Researcher: The target is a SWIM-type domain-containing protein from a Nitrososphaeria archaeon.

Target sequence: MRMEERLRIKLIVDRNAVKRHIFLPSNIEVWTVVGDECDYLVNEKPLFCTCKDFYYLCLIKKRKRMCYHLKALSLAKRKGKYTTYYFNDEELNLFIKLIFSNLK

Starting nanobody: QVKLQQSGGGLVQPGGSLRLSCAASESYSDSDVLGWYRQAPGNQRELVATILSYGLKLYADSVKGRFTISRDNAKNTVYLQMNNLEPGDTAVYYCNLRISGRGPGGEAYWGQGTQVTVSS

Predicted complex (target, then binder):
Amino acid sequence: MRMEERLRIKLIVDRNAVKRHIFLPSNIEVWTVVGDECDYLVNEKPLFCTCKDFYYLCLIKKRKRMCYHLKALSLAKRKGKYTTYYFNDEELNLFIKLIFSNLK
Amino acid sequence: QVKLQQSGGGLVQPGGSLRLSCAASESYSDSDVLGWYRQAPGNQRELVATILSYGLKLYADSVKGRFTISRDNAKNTVYLQMNNLEPGDTAVYYCNLRISGRGPGGEAYWGQGTQVTVSS
């Protein structure tokens, strides 16, 4: 992993940019990473991120296994450095729609 | 226990505006989710708008572009600015606060309700 990428991952975690969203009563759990221009939806199982690097470098070109957002998610979960928000289930569809509509 | 005190409702003509307020008895935290819901007689409660501490805002499709949710952390107050009101907006409006750390599912608090009536 390049030094610049390690610093970016550390910055994401230290800035509390990894967010956990729990929708009640279904207990659906959604994770995001707050980016500079938009929020990215991230997941470990199955491995997924809505960023362009994940699509092009991980899925299409297969140059990496994980984008730096997924590495930041993993680090944040290991360190317990994330904020949890509780929502009502009525908010789930609008939340997901907003995340996808704002992607860069 | 957090108390939510609402104000600002009333009767207004179509096309008019109202601003709803909801003051909390304690300071909001970064993990709090604040929102407005409404319920007309004979209907289920429906989401109007949600706001998080880091600026994320959700709006029901029926109010998007007409309503604005905002928060003032210094006053522990969340607002709903309602513009271009329509008869279909007639309902009792409830503010809602969800907090973490008070049980496995978080805790929900509701305001007392504020009647909004849009009638010619």
């Amino acid at each position: 992993m390049r030094m610049e990428e390690r610093l970016r991952i550390k910055l994401i975690v230290d800035r509390n940019a990894v967010k956990r969203h729990i929708f009640l009563p279904s207990n659906i759990e959604v994770w995001t990473v707050v980016g500079d221009e938009c929020d990215y939806l991230v997941n470990e199982k199955p491995l997924f991120c809505t960023c362009k690097d994940f699509y092009y470098l991980c899925l299409i070109k297969k140059r990496k296994r994980m984008c730096y957002h997924l590495k930041a998610l993993s680090l944040a979960k290991r360190k317990g450095k994330y904020t949890t928000y509780y929502f009502n289930d009525e908010e789930l569809n609008l939340f997901i729609k907003l995340i996808f509509s704002n992607l860069k | 226990q957090v108390k939510l005190q609402q104000s600002g409702g009333g009767l207004v003509q179509p096309g008019g505006s109202l601003r709803l307020s909801c003051a909390a008895s304690e300071s909001y935290s970064d993990s709090d989710v604040l929102g407005w819901y409404r319920q007309a007689p004979g209907n289920q409660r429906e989401l109007v708008a949600t706001i998080l501490s880091y600026g994320l805002k959700l709006y029901a499709d029926s109010v998007k572009g007409r309503f604005t949710i905002s928060r003032d952390n210094a006053k522990n107050t969340v607002y709903l600015q309602m513009n271009n009101l329509e008869p279909g907006d007639t309902a009792v409006y409830y503010c809602n606060l969800r907090i973490s750390g008070r049980g496995p599912g978080g805790e929900a608090y509701w305001g007392q309700g504020t009647q909004v009536t849009v009638s010619s």

Modeller: All structures and effects discussed here are computed predictions, not experimental measurements.

Researcher: The first step changes the binder's L to F at position 52, L to M at 58 and A to Q at 108. What happens?

Modeller: The design is predicted to bind much more weakly, so the start remains our template. In CDR2, F52 adds target H21 and F95, while M58 trades target E91 for L94. Q108 finds no lasting partner. Framework Y37 loses contact with target N88 and E90, which may outweigh the gains.

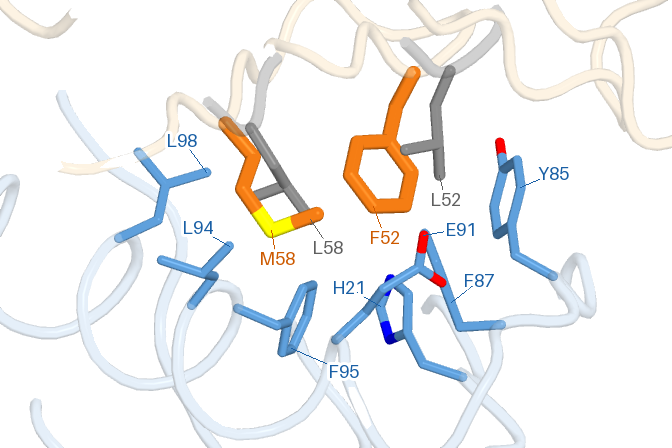
Mutations at 52 and 58 near target H21, F87 and F95, with old side chains gray, new ones orange and target residues blue. These views use one predicted model apiece and draw its polar contacts as dashes; the text follows the consensus of the predictions, so the two can differ.

Researcher: What about S to Y at position 53 with L to M at 58?

Modeller: That is predicted to diminish binding greatly, and is dropped. Y53 hydrogen-bonds to target H21 and T32, but the binder shifts. M58 keeps only target L98, and binder V33 leaves target F87.

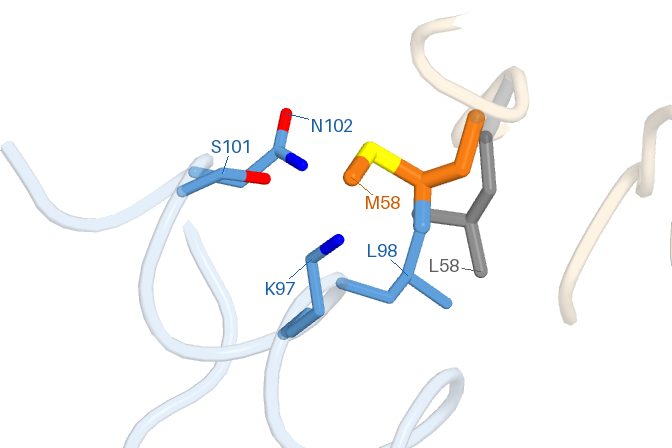
L to M at 58 near target K97 and L98, with the old binder overlaid on the new pose.

Researcher: And L to F at position 56, G to P at 106 and A to Q at 108?

Modeller: This is predicted to bind more tightly and becomes the template. F56 extends a hydrophobic contact with target F95 and L98 to I99. In CDR3, P106 rests against target L24 and Y86, where glycine only grazed Y86, and Q108 hydrogen-bonds to target N88. Any of the three could contribute.

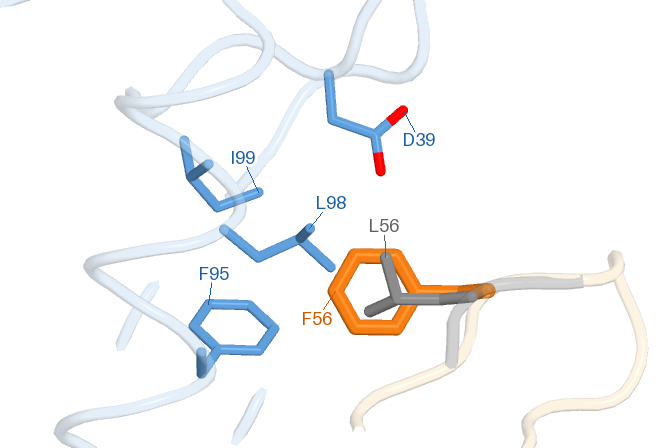
L to F at 56 beside target F95, L98 and I99.

Researcher: Next, S to G at position 31, L to W at 52 and F to S at 56?

Modeller: Predicted binding is much weaker, so the template stays. S56 hydrogen-bonds to target D39 but gives up the hydrophobic patch, W52 reaches target F95, and G31 makes little contact. The binder shifts, perhaps to accommodate the bulky tryptophan.

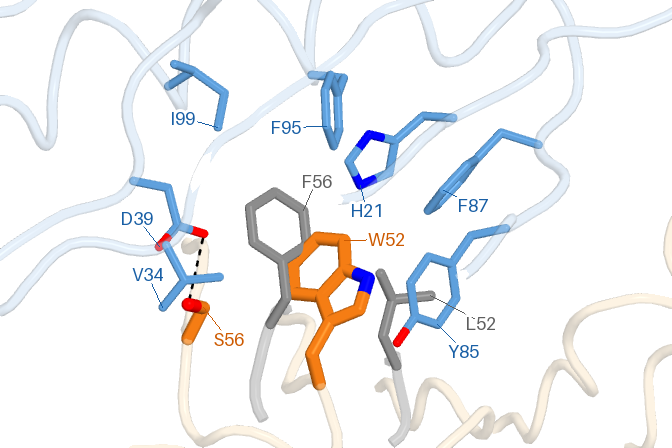
L to W at 52 and F to S at 56 near target D39, F87 and F95.

Researcher: How do S to Y at position 53 and L to M at 58 fare on this template?

Modeller: Here they are predicted to boost binding, and both are kept. Serine only brushed target Y85, whereas Y53 lies against target K19, H21 and Y85 and hydrogen-bonds to H21. Flexible M58 trades target F87 for L94 while retaining E91, F95 and L98. The pair was harmful earlier, so its effect depends on the mutations adopted since.

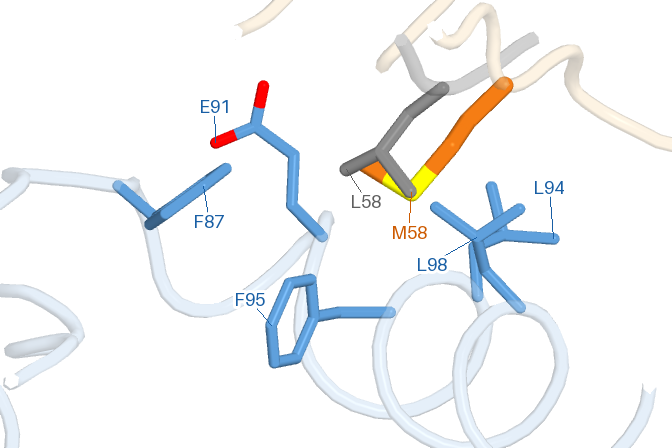
L to M at 58 among target E91, L94, F95 and L98.

Researcher: What of Y to W at position 53 and Y to F at 59?

Modeller: The variant is predicted to bind more weakly and is set aside. W53 holds none of tyrosine's contacts, while position 59 stays peripheral. The larger ring, lacking a hydroxyl, probably suits the site less well.

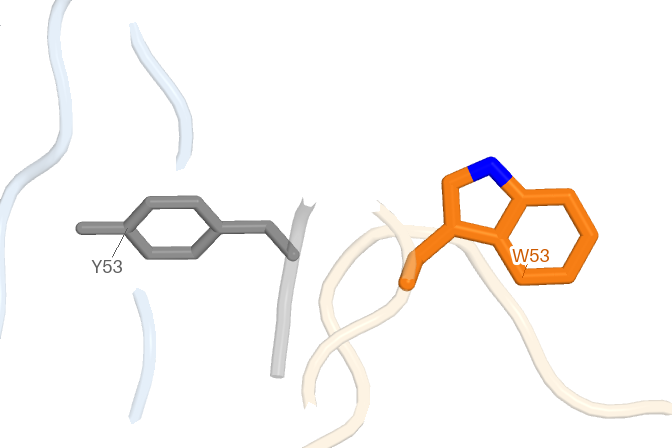
Y to W at 53, with the old binder overlaid on the new pose.

Researcher: Take Y to A at position 53, R to Q at 98, R to M at 102 and P to G at 106.

Modeller: They are predicted to diminish binding sharply, and none is kept. The binder cannot be placed reliably, so its new contacts are unknown. Removing the Y53 and P106 rings and the charge that paired R98 with target E91 plausibly costs too many anchors.

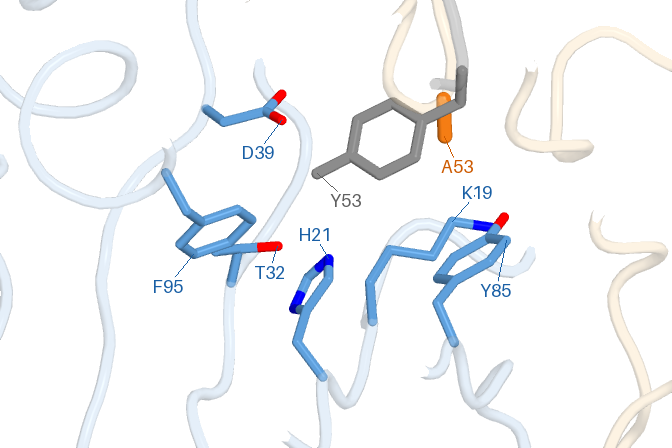
Y to A at 53, shown with target K19, H21 and Y85.

Researcher: And Y to K at position 59, S to G at 100, P to L at 104 and Q to M at 108?

Modeller: Weaker binding is predicted, leaving the template unchanged. G100 loses serine's contact with target Y85, and M108 cannot replace glutamine's hydrogen bond to target N88. K59 and L104 add little or no contact.

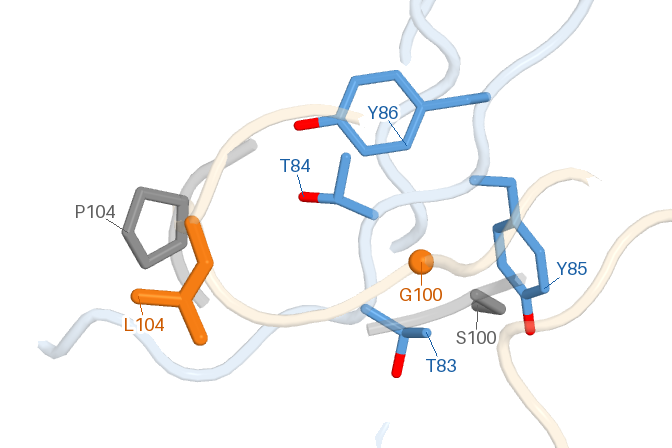
S to G at 100 and P to L at 104, with target T83 through Y86.

Researcher: What about V to W at position 33 and T to K at 50?

Modeller: This design is predicted to bind far more weakly and is discarded. No dependable pose emerges. In the template, V33 sits against target F87 and T50 hydrogen-bonds to target E91, so larger replacements may simply lack room.

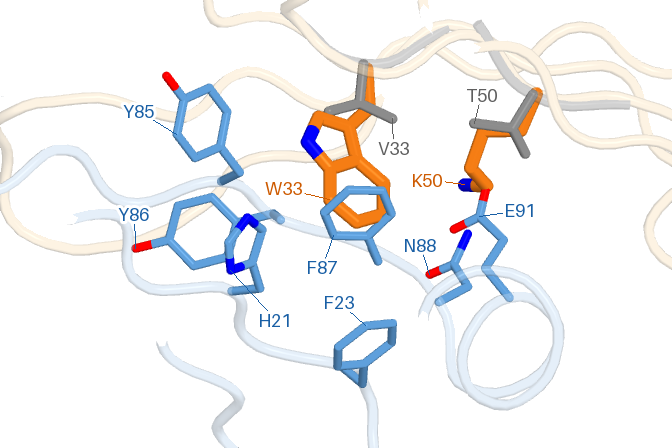
V to W at 33 and T to K at 50, overlaid on the earlier pose near target F87 and E91.

Researcher: Then Y to H at position 53, R to K at 98, S to V at 100 and G to T at 101?

Modeller: These are predicted to diminish binding, so the template stands. K98 preserves the salt bridge to target E91, and V100 meets target Y86 instead of Y85. However, H53 has no stable partner and T101 loses a backbone hydrogen bond to target T84, which are the likelier costs.

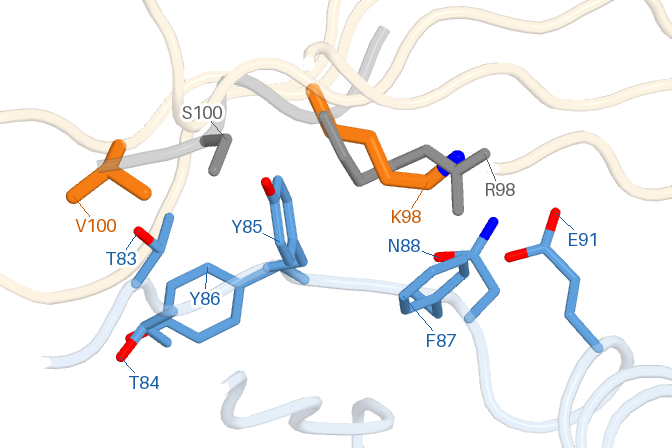
R to K at 98 and S to V at 100 near target Y86, F87 and E91.

Researcher: Consider T to N at position 50, Y to G at 53, N to W at 96 and R to D at 102.

Modeller: Modelled binding is far weaker, and all four are dropped. N50 still hydrogen-bonds to target E91, which W96 also touches, while D102 stays unengaged. G53 has no side chain to replace tyrosine's contacts, which may explain part of the loss.

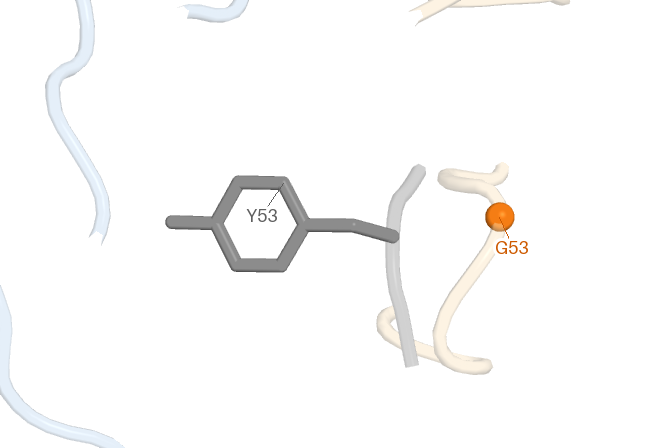
Y to G at 53, with the old binder overlaid on the new pose.

Researcher: How about S to R at position 31, L to A at 34, L to F at 52 and F to R at 56?

Modeller: Together they are predicted to boost binding, giving a new template. R56 exchanges contact with target L98 for a salt bridge to target D39. F52 picks up that L98 alongside target F87 and F95, so the two mutations may complement each other. In CDR1, R31 touches target T83 instead of Y85, and A34 has no lasting contact. This step cannot separate their contributions.

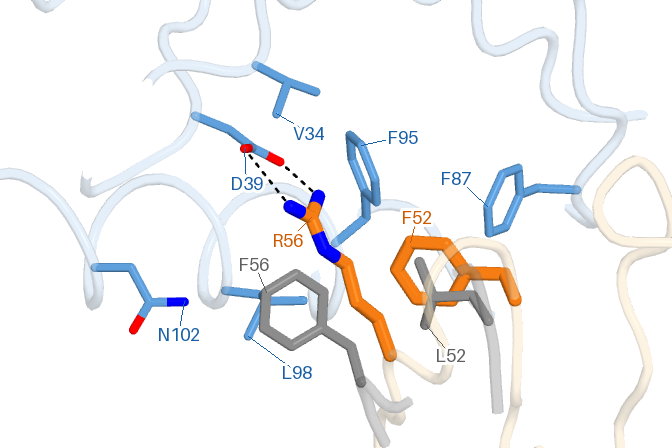
L to F at 52 and F to R at 56 near target D39, F87, F95 and L98.

Researcher: And Y to F at position 53, K to R at 57, I to M at 99 and Q to D at 108?

Modeller: The result is predicted to bind much more weakly and is not kept. The pose shifts, and F53, missing the hydroxyl, loses tyrosine's contacts. D108 replaces the hydrogen bond to target N88 with a negative charge near target E91, a likely repulsion. Positions 57 and 99 remain marginal.

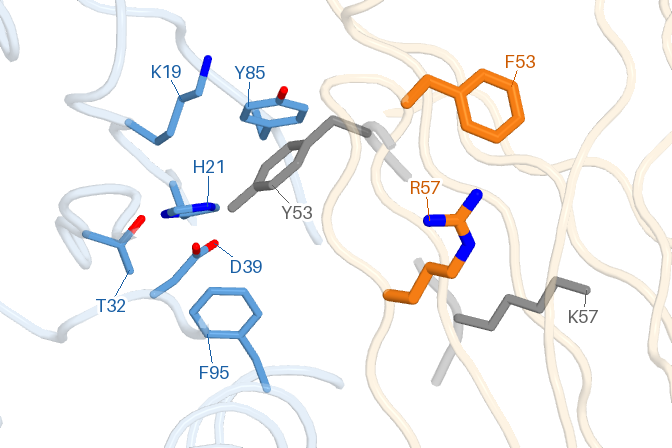
Y to F at 53 and K to R at 57, with target K19, H21 and Y85.

Researcher: What follows from D to G at position 30, Y to A at 53 and R to I at 98?

Modeller: Binding is predicted to diminish, so the template holds. A53 reaches only target Y85. I98 still touches target Y86 and F87 but has no charge for E91. Position 30 hardly engages either way.

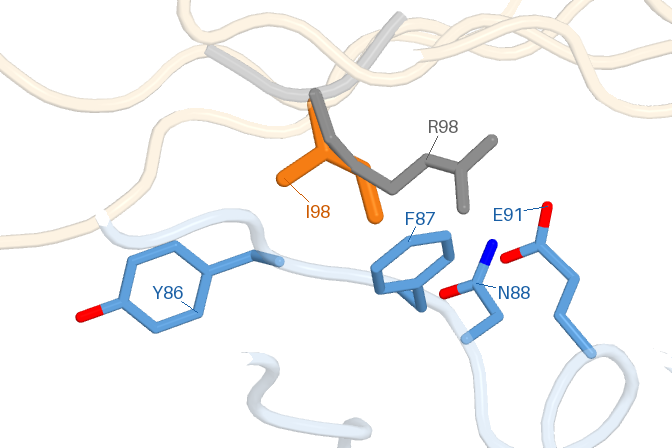
R to I at 98 near target Y86, F87 and E91.

Researcher: What about R to L at position 31, R to D at 56 and R to F at 98?

Modeller: This is predicted to bind far more weakly, and is set aside. L31 loses target T83. Although D56 touches target L98 and F98 covers target L24 and Y86 through N88, the salt bridges to target D39 and E91 both vanish. Packing apparently does not compensate.

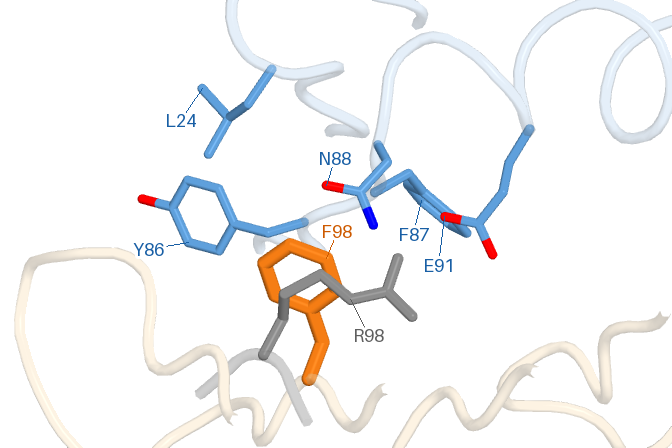
R to F at 98 near target L24, Y86 and E91.

Researcher: And R to N at position 31, R to H at 98 and S to L at 100?

Modeller: They are predicted to diminish binding greatly and are not adopted. The binder docks differently: N31 meets target Y85 through F87, while H98 and L100 move to the helix around target L94. Losing the R98 salt bridge and the S100 hydrogen bond to the target's T84 backbone may release CDR3.

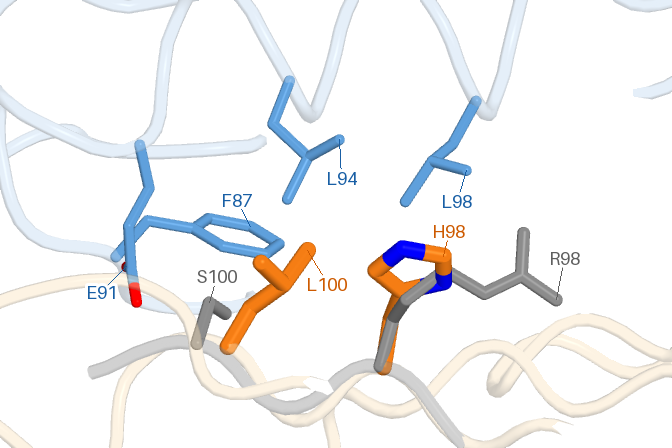
R to H at 98 and S to L at 100 near target E91, L94 and L98, with the old binder overlaid on the new pose.

Researcher: Which design comes out best?

Modeller: The template from step twelve, which also carries the mutations of steps three and five, except that R replaces F at 56. It is predicted to bind much more tightly than the start.

Its sequence: QVKLQQSGGGLVQPGGSLRLSCAASESYSDRDVAGWYRQAPGNQRELVATIFYYGRKMYADSVKGRFTISRDNAKNTVYLQMNNLEPGDTAVYYCNLRISGRGPGPEQYWGQGTQVTVSS

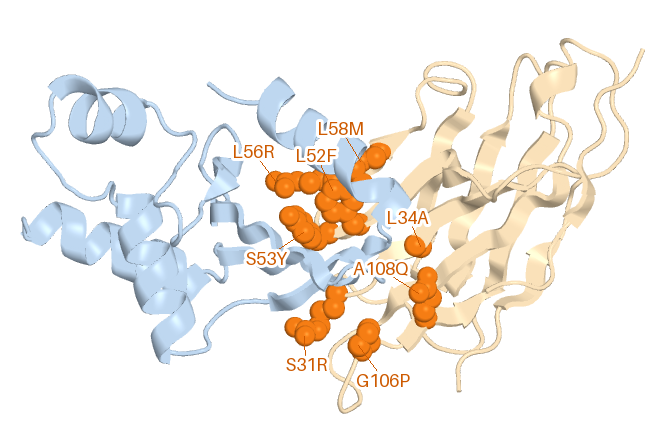
The final complex, with target pale blue, binder pale orange and side chains that differ from the start as orange spheres.

Researcher: What does this target want from a binder?

Modeller: The predictions favor hydrophobic packing surrounded by matched polar contacts, though mutations came in groups, so individual roles are inferred. Binder F52 and M58 cover target F87, F95 and L98, and P106 meets target L24 and Y86. Tyrosine at 53 and glutamine at 108 hydrogen-bond to target H21 and N88, respectively. Arginines at 45, 56 and 98 pair with target E90, D39 and E91, and binder D61 with target K97. Binder Y37 and T50 also hydrogen-bond to that E91.

The predictions disfavor enlarging 33 and 50 together, replacing Y53 once established, removing the positive charge at 98, and placing an acid at 108. They also suggest retrying mutations as the template changes, since the same pair can hurt in one background and help in another.